Q: What are the two sequences?

A: The target is protein NATD1 from Mirini: MNCGKLFSSLSSVLRSVCQPISFSRVLELIEHDVQNRRFNMTLPSDTAYVEYFEANGFINLHHIFVPQRYRTIGIGQDLAREVLEYCVENNIKVILSCPYLVTFYKQHPYPQFKKIVKGVVNVKRK

The starting design is a helical minibinder of 90 residues: MSEEERLEEELEELFREFRESLEELRRLLAKTKDKADKIALHDFFRRRTRDRFLSFLRKVIPNERIMDMAFEKMEKLRKKYDKIMEEIQQ

The predicted pose of the binder on its target:
Amino acid sequence: MNCGKLFSSLSSVLRSVCQPISFSRVLELIEHDVQNRRFNMTLPSDTAYVEYFEANGFINLHHIFVPQRYRTIGIGQDLAREVLEYCVENNIKVILSCPYLVTFYKQHPYPQFKKIVKGVVNVKRK
Amino acid sequence: MSEEERLEEELEELFREFRESLEELRRLLAKTKDKADKIALHDFFRRRTRDRFLSFLRKVIPNERIMDMAFEKMEKLRKKYDKIMEEIQQ
Repeated sequence: MNCGKLFSSLSSVLRSVCQPISFSRVLELIEHDVQNRRFNMTLPSDTAYVEYFEANGFINLHHIFVPQRYRTIGIGQDLAREVLEYCVENNIKVILSCPYLVTFYKQHPYPQFKKIVKGVVNVKRK
Repeated sequence: MSEEERLEEELEELFREFRESLEELRRLLAKTKDKADKIALHDFFRRRTRDRFLSFLRKVIPNERIMDMAFEKMEKLRKKYDKIMEEIQQ
């Protein structure tokens, strides 16, 4: 019995009970660089990343970088999601001060993100 | 056939498959009412497209001509994706 074709199309995703597992496979795409306080996503010949500060038992996600040529394929969205999912899986509490991540969080108000997002810094441009 | 010609053919095939997947996404979204299911369809499409695209790019480096071709095709796909999503929002 060949089961490999069960997930070859988008319609199979909706019929599959494996869907929650697919959403929790965040470690394939990012590496937590604890020493440099970054979450890295390795790209062909380049790196995208999210930087954080440690603060009062939380991490403050303050900066996201995506190499310019990769900005058109949604790497920023993928990176934001993978970092927050990583934090969910590892029960890491976060503060969001990066405007991009704040916007992403507001646009994707999932219950699992709400459990670990403990603060959002509303930084207005002057 | 040369390695470069092989990669160009693979690139054409890859983006033909991406465009087909995008049309499938459009059809499934039209038939899907549950918001969580719509989000899952978008996530699966984007993740699979991204993973396959990056896998292809790893075969291509350091050939910058084919890299540039690939990113041009991806920009066109993204614009089509954005337009489809805008139309569905109406």

Q: Where does the binder sit?

A: Its first two helices cover the target's hydrophobic Leu10, Val13 and Leu14. The second continues past the target's acidic Asp78 and Glu82 to Leu43, Pro44 and Tyr70, while the third lies along target Arg69 to Ile73. All structures and binding outcomes here are computed rather than measured.

Q: One candidate combines L41G, F44V and F45P. All three original binder residues rest against target Leu10, with Leu41 also reaching Leu14 and Phe44 reaching Val13. Does this improve predicted binding, or is it a liability?

A: It's a severe liability, leaving no reliable pose. The substitutions strip away hydrophobic bulk, and glycine and proline probably destabilize the second helix, though their effects can't be separated.

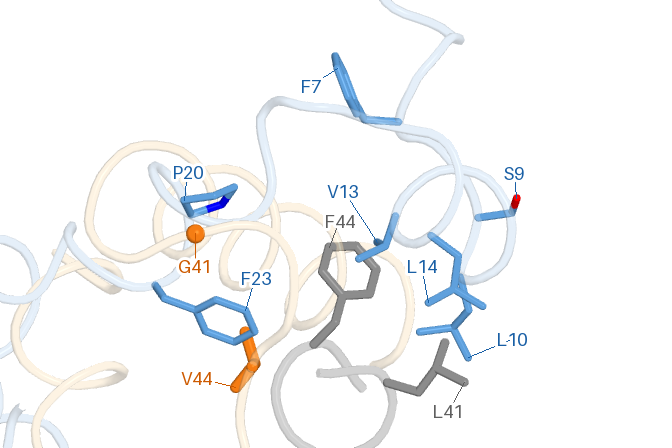
F44V and L41G overlaid on the parent pose near target Leu10, Val13 and Leu14, with old side chains gray, new ones orange and target residues blue. Each close-up shows one of several predicted models, with close polar atoms joined by dashes; the text follows the consensus of the predictions, so the two can differ.

Q: Binder Phe71 lies against target Arg69 and Tyr70. Is F71Y predicted to be deleterious?

A: Yes, highly so, and the binder's placement becomes uncertain. Tyrosine adds only a hydroxyl, which may lack room or a hydrogen-bond partner here.

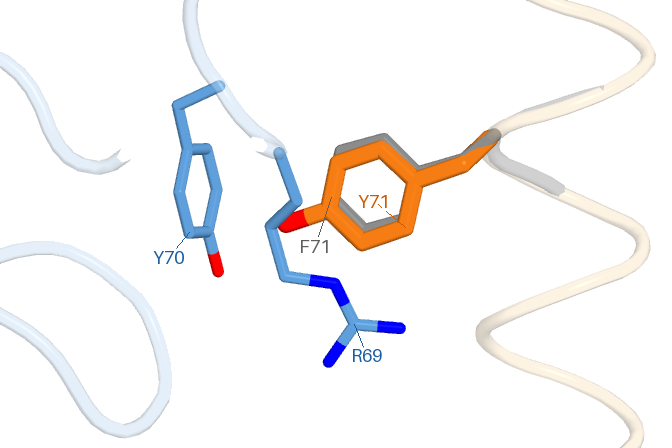
F71Y overlaid on the parent pose beside target Arg69 and Tyr70.

Q: Take L41I, L54V and R78A. Binder Leu41 touches target Leu10 and Leu14, Leu54 touches target Leu43, Pro44 and Tyr70, and Arg78 hydrogen-bonds to the target's Thr72 backbone. Is predicted binding diminished?

A: Yes, diminished. Ile41 keeps only Leu14, Val54 keeps only Pro44, and Ala78 meets target Ile73. The binder shifts, gaining hydrogen bonds from its Asp43 to target His108 and Tyr110 but loosening around Leu10. The lost hydrophobic packing probably outweighs the gain.

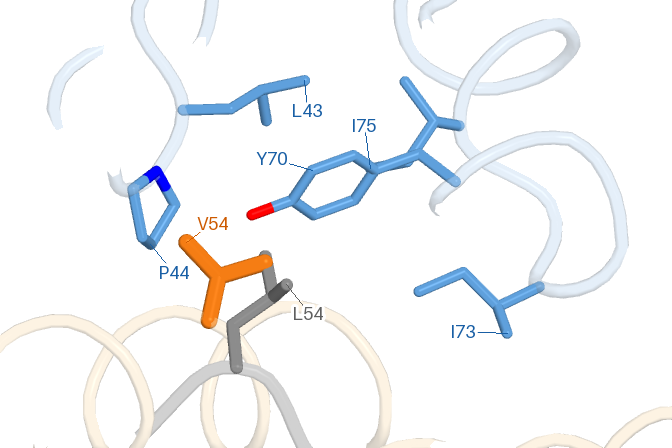
L54V among target Leu43, Pro44 and Tyr70.

Q: What about E24Q, F44L and R48E? Binder Glu24 touches target Leu10 and hydrogen-bonds to its backbone, Phe44 covers Leu10 and Val13, and Arg48 bonds to the target's Ser8 backbone. Would they be expected to raise or lower binding relative to the parent sequence?

A: Neither; it would likely be about unchanged, and the parent stays. In a shifted pose, Gln24 meets target Val13, Leu44 meets Leu14, and Glu48 has no lasting partner. Both backbone hydrogen bonds therefore seem dispensable.

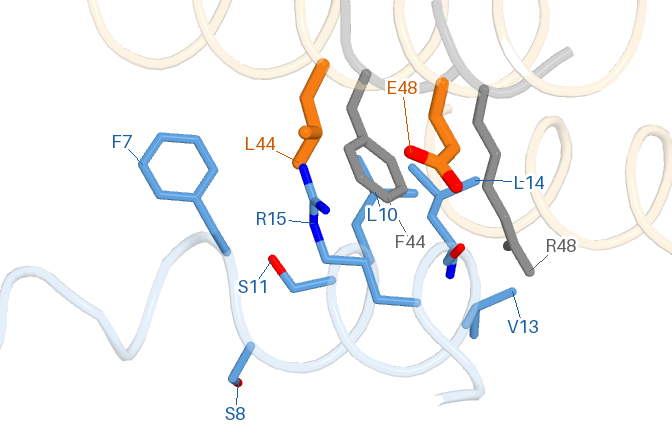
F44L and R48E near target Ser8, Leu10, Val13 and Leu14.

Q: Next come L25W, T32M and F53I. Binder Leu25 contacts target Leu10, the loop residue Thr32 grazes target Leu14, and Phe53 sits on target Ile73. Are they a predicted improvement or a liability?

A: A major liability, with no dependable complex. Tryptophan may be too bulky beside Leu10, but either other substitution could contribute.

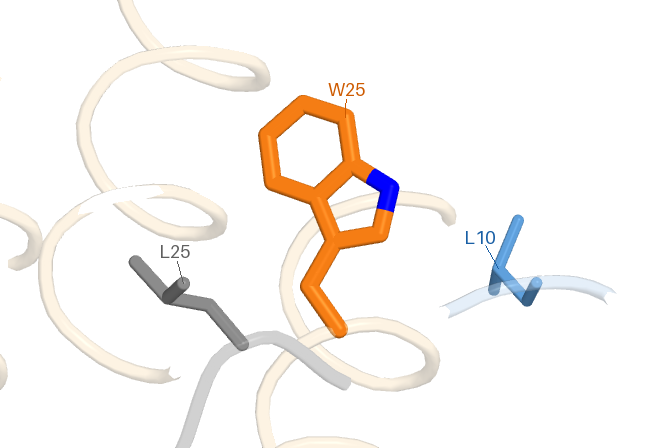
L25W beside target Leu10.

Q: Consider L41F, R50E and E75D. Binder Leu41 covers target Leu10 and Leu14. Arg50 touches target Leu29 and forms a salt bridge with Asp78, close to the like-charged Arg81. Binder Glu75 has no persistent contact. Is the set predicted to be deleterious?

A: Yes, strongly, and no clear binding mode emerges. Glutamate at 50 would plausibly repel target Asp78, although it isn't tested alone.

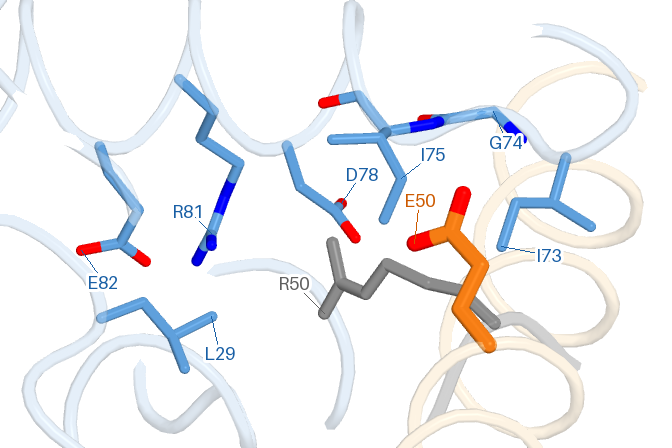
R50E near target Leu29, Asp78, Arg81 and Glu82.

Q: Another candidate has L41Y, F53M and D68G. Binder Leu41 meets target Leu10 and Leu14, Phe53 meets target Ile73, and Asp68 pairs with target Arg69. Is modelled binding diminished?

A: Yes, greatly, with no trustworthy pose. Glycine removes a salt bridge and may loosen the third helix, while tyrosine brings a polar group to a greasy patch. Either could be responsible.

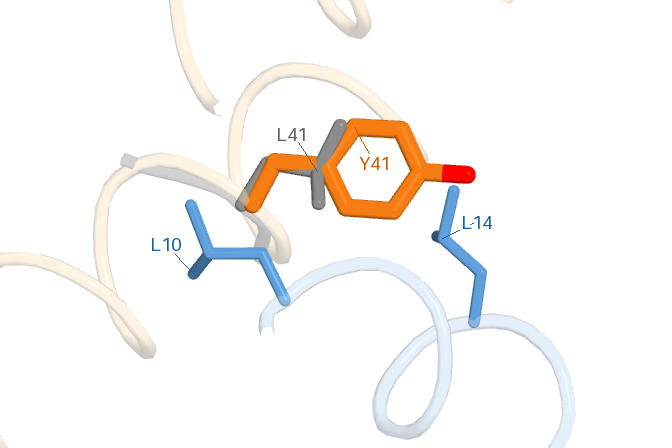
L41Y overlaid on the parent pose beside target Leu10 and Leu14.

Q: How about D43V, E64G and R78K? Binder Asp43 brushes target Phe23 and Arg81, Glu64 forms a salt bridge with target Arg69, and Arg78 bonds to the target's Thr72 backbone. Should we expect binding to rise or fall?

A: To fall sharply, most likely. The binder finds no settled position. Losing an acidic partner for Arg69 is one possible cause among the three changes.

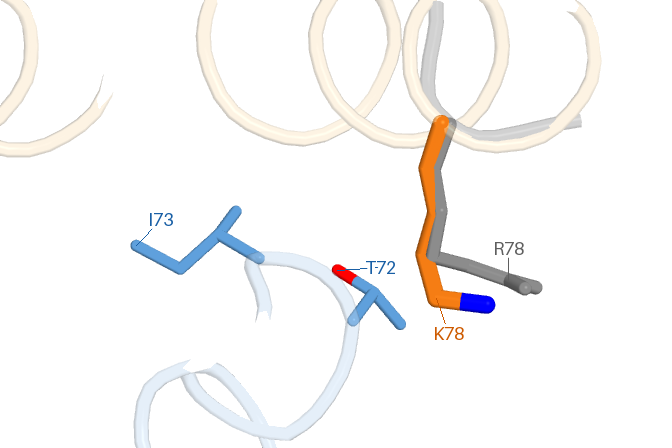
R78K overlaid on the parent pose near target Thr72 and Ile73.

Q: Now L25H, R47K and R78P. Binder Leu25 touches target Leu10, Arg47 lies on target Phe23 and pairs with Glu82, and Arg78 bonds to the Thr72 backbone. Do they improve predicted binding, or are they a liability?

A: They're a serious liability, and the docking is unresolved. Lysine preserves the charge, so likelier causes are a proline within the third helix or a polar histidine against Leu10.

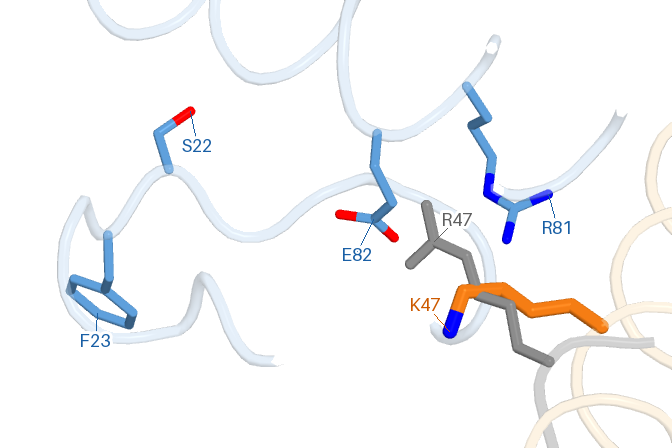
R47K near target Phe23, Arg81 and Glu82.

Q: Binder Leu57 nestles against target Pro44 and Tyr70. Is L57M deleterious in the prediction?

A: Yes, deleterious. Met57 retains Pro44 but loses Tyr70. Branched leucine probably fills this spot better than slender, flexible methionine.

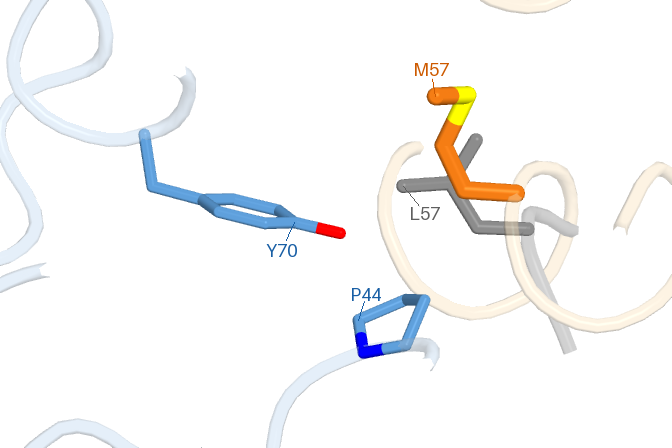
L57M beside target Pro44 and Tyr70.

Q: And with L57E, replacing that same leucine on target Pro44 and Tyr70, is predicted binding diminished?

A: Yes, drastically, with no credible pose. Burying a carboxylate against these rings would cost it its water, which may explain why it fares worse than methionine.

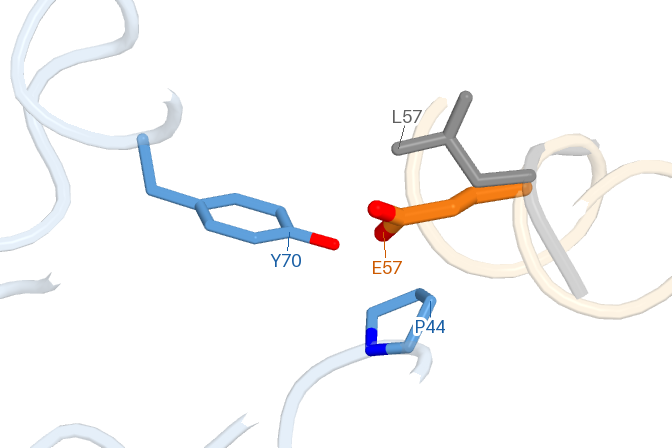
L57E overlaid on the parent pose beside target Pro44 and Tyr70.

Q: Binder Asp68 forms a salt bridge with target Arg69. Would D68W be expected to raise or lower binding?

A: Lower it a great deal, most likely. No convincing complex forms. Like the earlier glycine, tryptophan gives up the charge, suggesting that Arg69 needs this acidic partner.

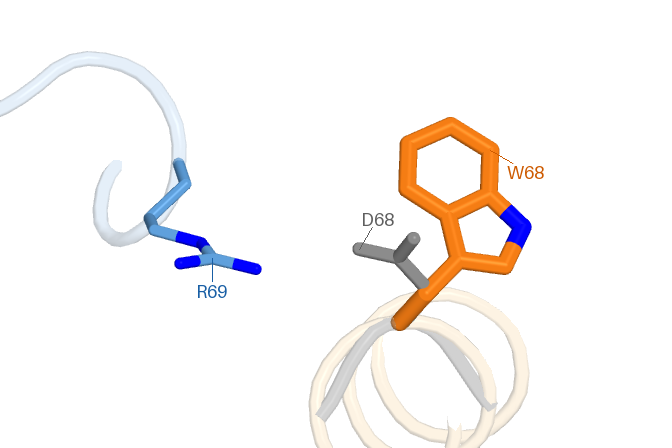
D68W beside target Arg69.

Q: Binder Asp51 only skims target Leu29. Is D51G a predicted improvement or a liability?

A: It's a liability. Gly51 grazes target Leu27. Binder Ala40 gains target Val17 and Arg50 gains Ile73, while Glu24 loses its packing against Leu10. These contacts don't explain the decline; glycine may simply weaken the helix.

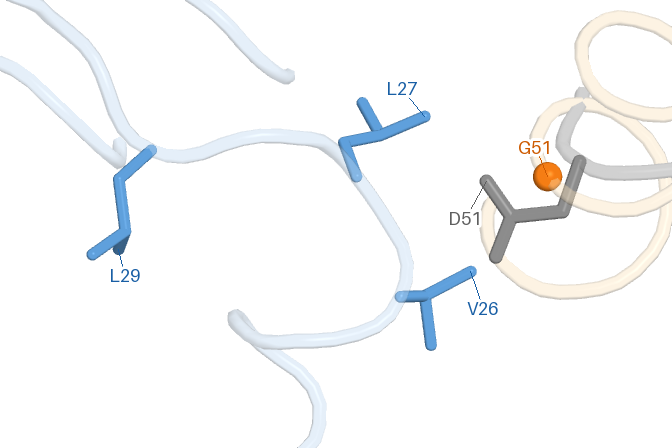
D51G near target Val26, Leu27 and Leu29.

Q: Take R48W, F53L and L54F. Binder Arg48 bonds to the target's Ser8 backbone, Phe53 rests on target Ile73, and Leu54 touches target Leu43, Pro44 and Tyr70. Is the combination predicted to be deleterious?

A: No; it is highly advantageous and becomes the parent sequence. The pose shifts, and Trp48 lies on target Val17. Phe54 keeps leucine's partners and adds target Ile75, while Leu53 only brushes Ile73. Binder Phe44 gains target Leu14, though Asp37 loses it and Leu57 loses Tyr70. The larger aromatics probably bury more hydrophobic surface, consistent with valine's reduced reach at 54, but no single substitution can be credited.

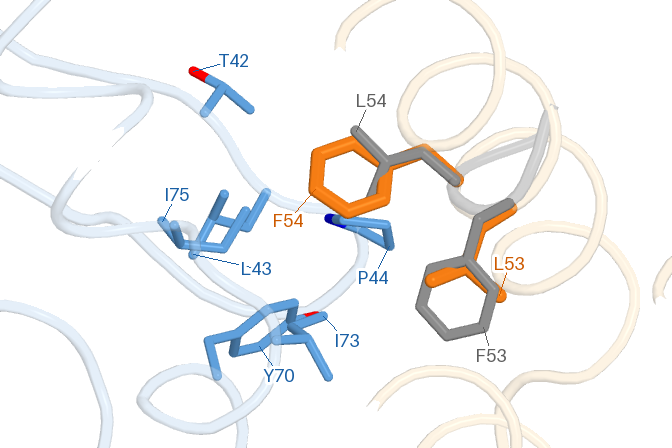
L54F and F53L near target Leu43, Pro44, Tyr70, Ile73 and Ile75, with the old binder overlaid on the new pose.

Q: In this parent, Met85 on the third helix has no regular target contact. Is predicted binding diminished in the M85F variant?

A: No; it is enhanced, and M85F is carried forward. Phe85 settles against target Gln107 and His108, its broad ring likely extending the interface. As the pose adjusts, binder Asp43 hydrogen-bonds to target Tyr110, and both Asp43 and Arg47 press against target Arg81. Binder Arg78 loses a hydrogen bond to the target's Ile73 backbone.

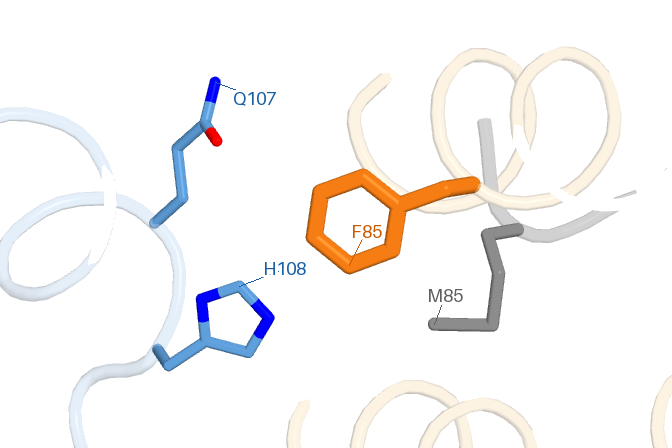
M85F beside target Gln107 and His108.

Q: Consider A36I, F44D and R78H. Binder Ala36 has no stable contact, Phe44 now covers target Leu14 and Val17, and Arg78 touches target Ile73 and Gly74 while bonding to the Thr72 backbone. Relative to the parent sequence, would they be expected to raise or lower binding?

A: Raise it, most likely, and all three are kept. Ile36 reaches target Pro109 and Tyr110. Asp44 still touches Val17 and forms a salt bridge with target Arg81, as binder Asp43 trades its own bridge for a backbone hydrogen bond and also bonds to target His108. His78 keeps Ile73 and Gly74 without the Thr72 bond. Added packing and the new charge pairing may both help, though neither is isolated.

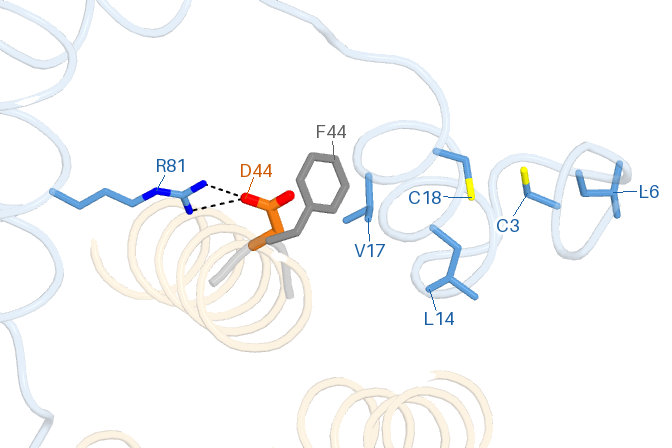
F44D near target Leu14, Val17 and Arg81.

Q: Which design is best overall?

A: That candidate, which carries A36I, F44D, R48W, F53L, L54F, R78H and M85F. It has a confidently modelled interface and is predicted to bind far better than the start.

Its sequence is: MSEEERLEEELEELFREFRESLEELRRLLAKTKDKIDKIALHDDFRRWTRDRLFSFLRKVIPNERIMDMAFEKMEKLHKKYDKIFEEIQQ

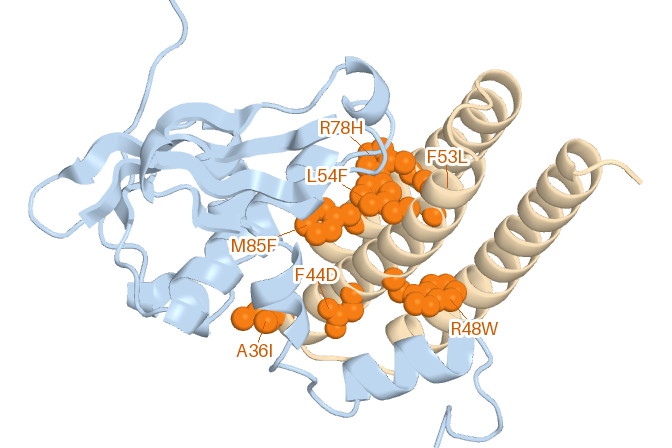
The whole final complex, with the target pale blue, the binder pale orange and side chains that differ from the start as orange spheres.

Q: What does this target want from a binder?

A: The predictions favor close hydrophobic packing around target Pro44 and Tyr70, from phenylalanine at binder positions 54 and 71 and leucine at 57. Binder Leu28, Leu41 and Trp48 cover the target's Leu14, Val17 and Val13, respectively. Phe85 and Ile36 extend the interface across target Gln107 to Tyr110, with only Phe85 supported by a single substitution.

They also favor matched charges: acids at binder 64 and 68 for target Arg69, Asp44 for target Arg81, and arginines at 46, 47 and 50 for target Asp78, Glu82 and Glu85. Binder Asp43 adds hydrogen bonds to target His108 and Tyr110.

They disfavor tyrosine at 71, methionine or glutamate at 57, tryptophan at 68 and glycine at 51. Other helical glycines or prolines, replacing Leu41 and reversing the charge at 50 also look best avoided, though that evidence comes only from combined substitutions.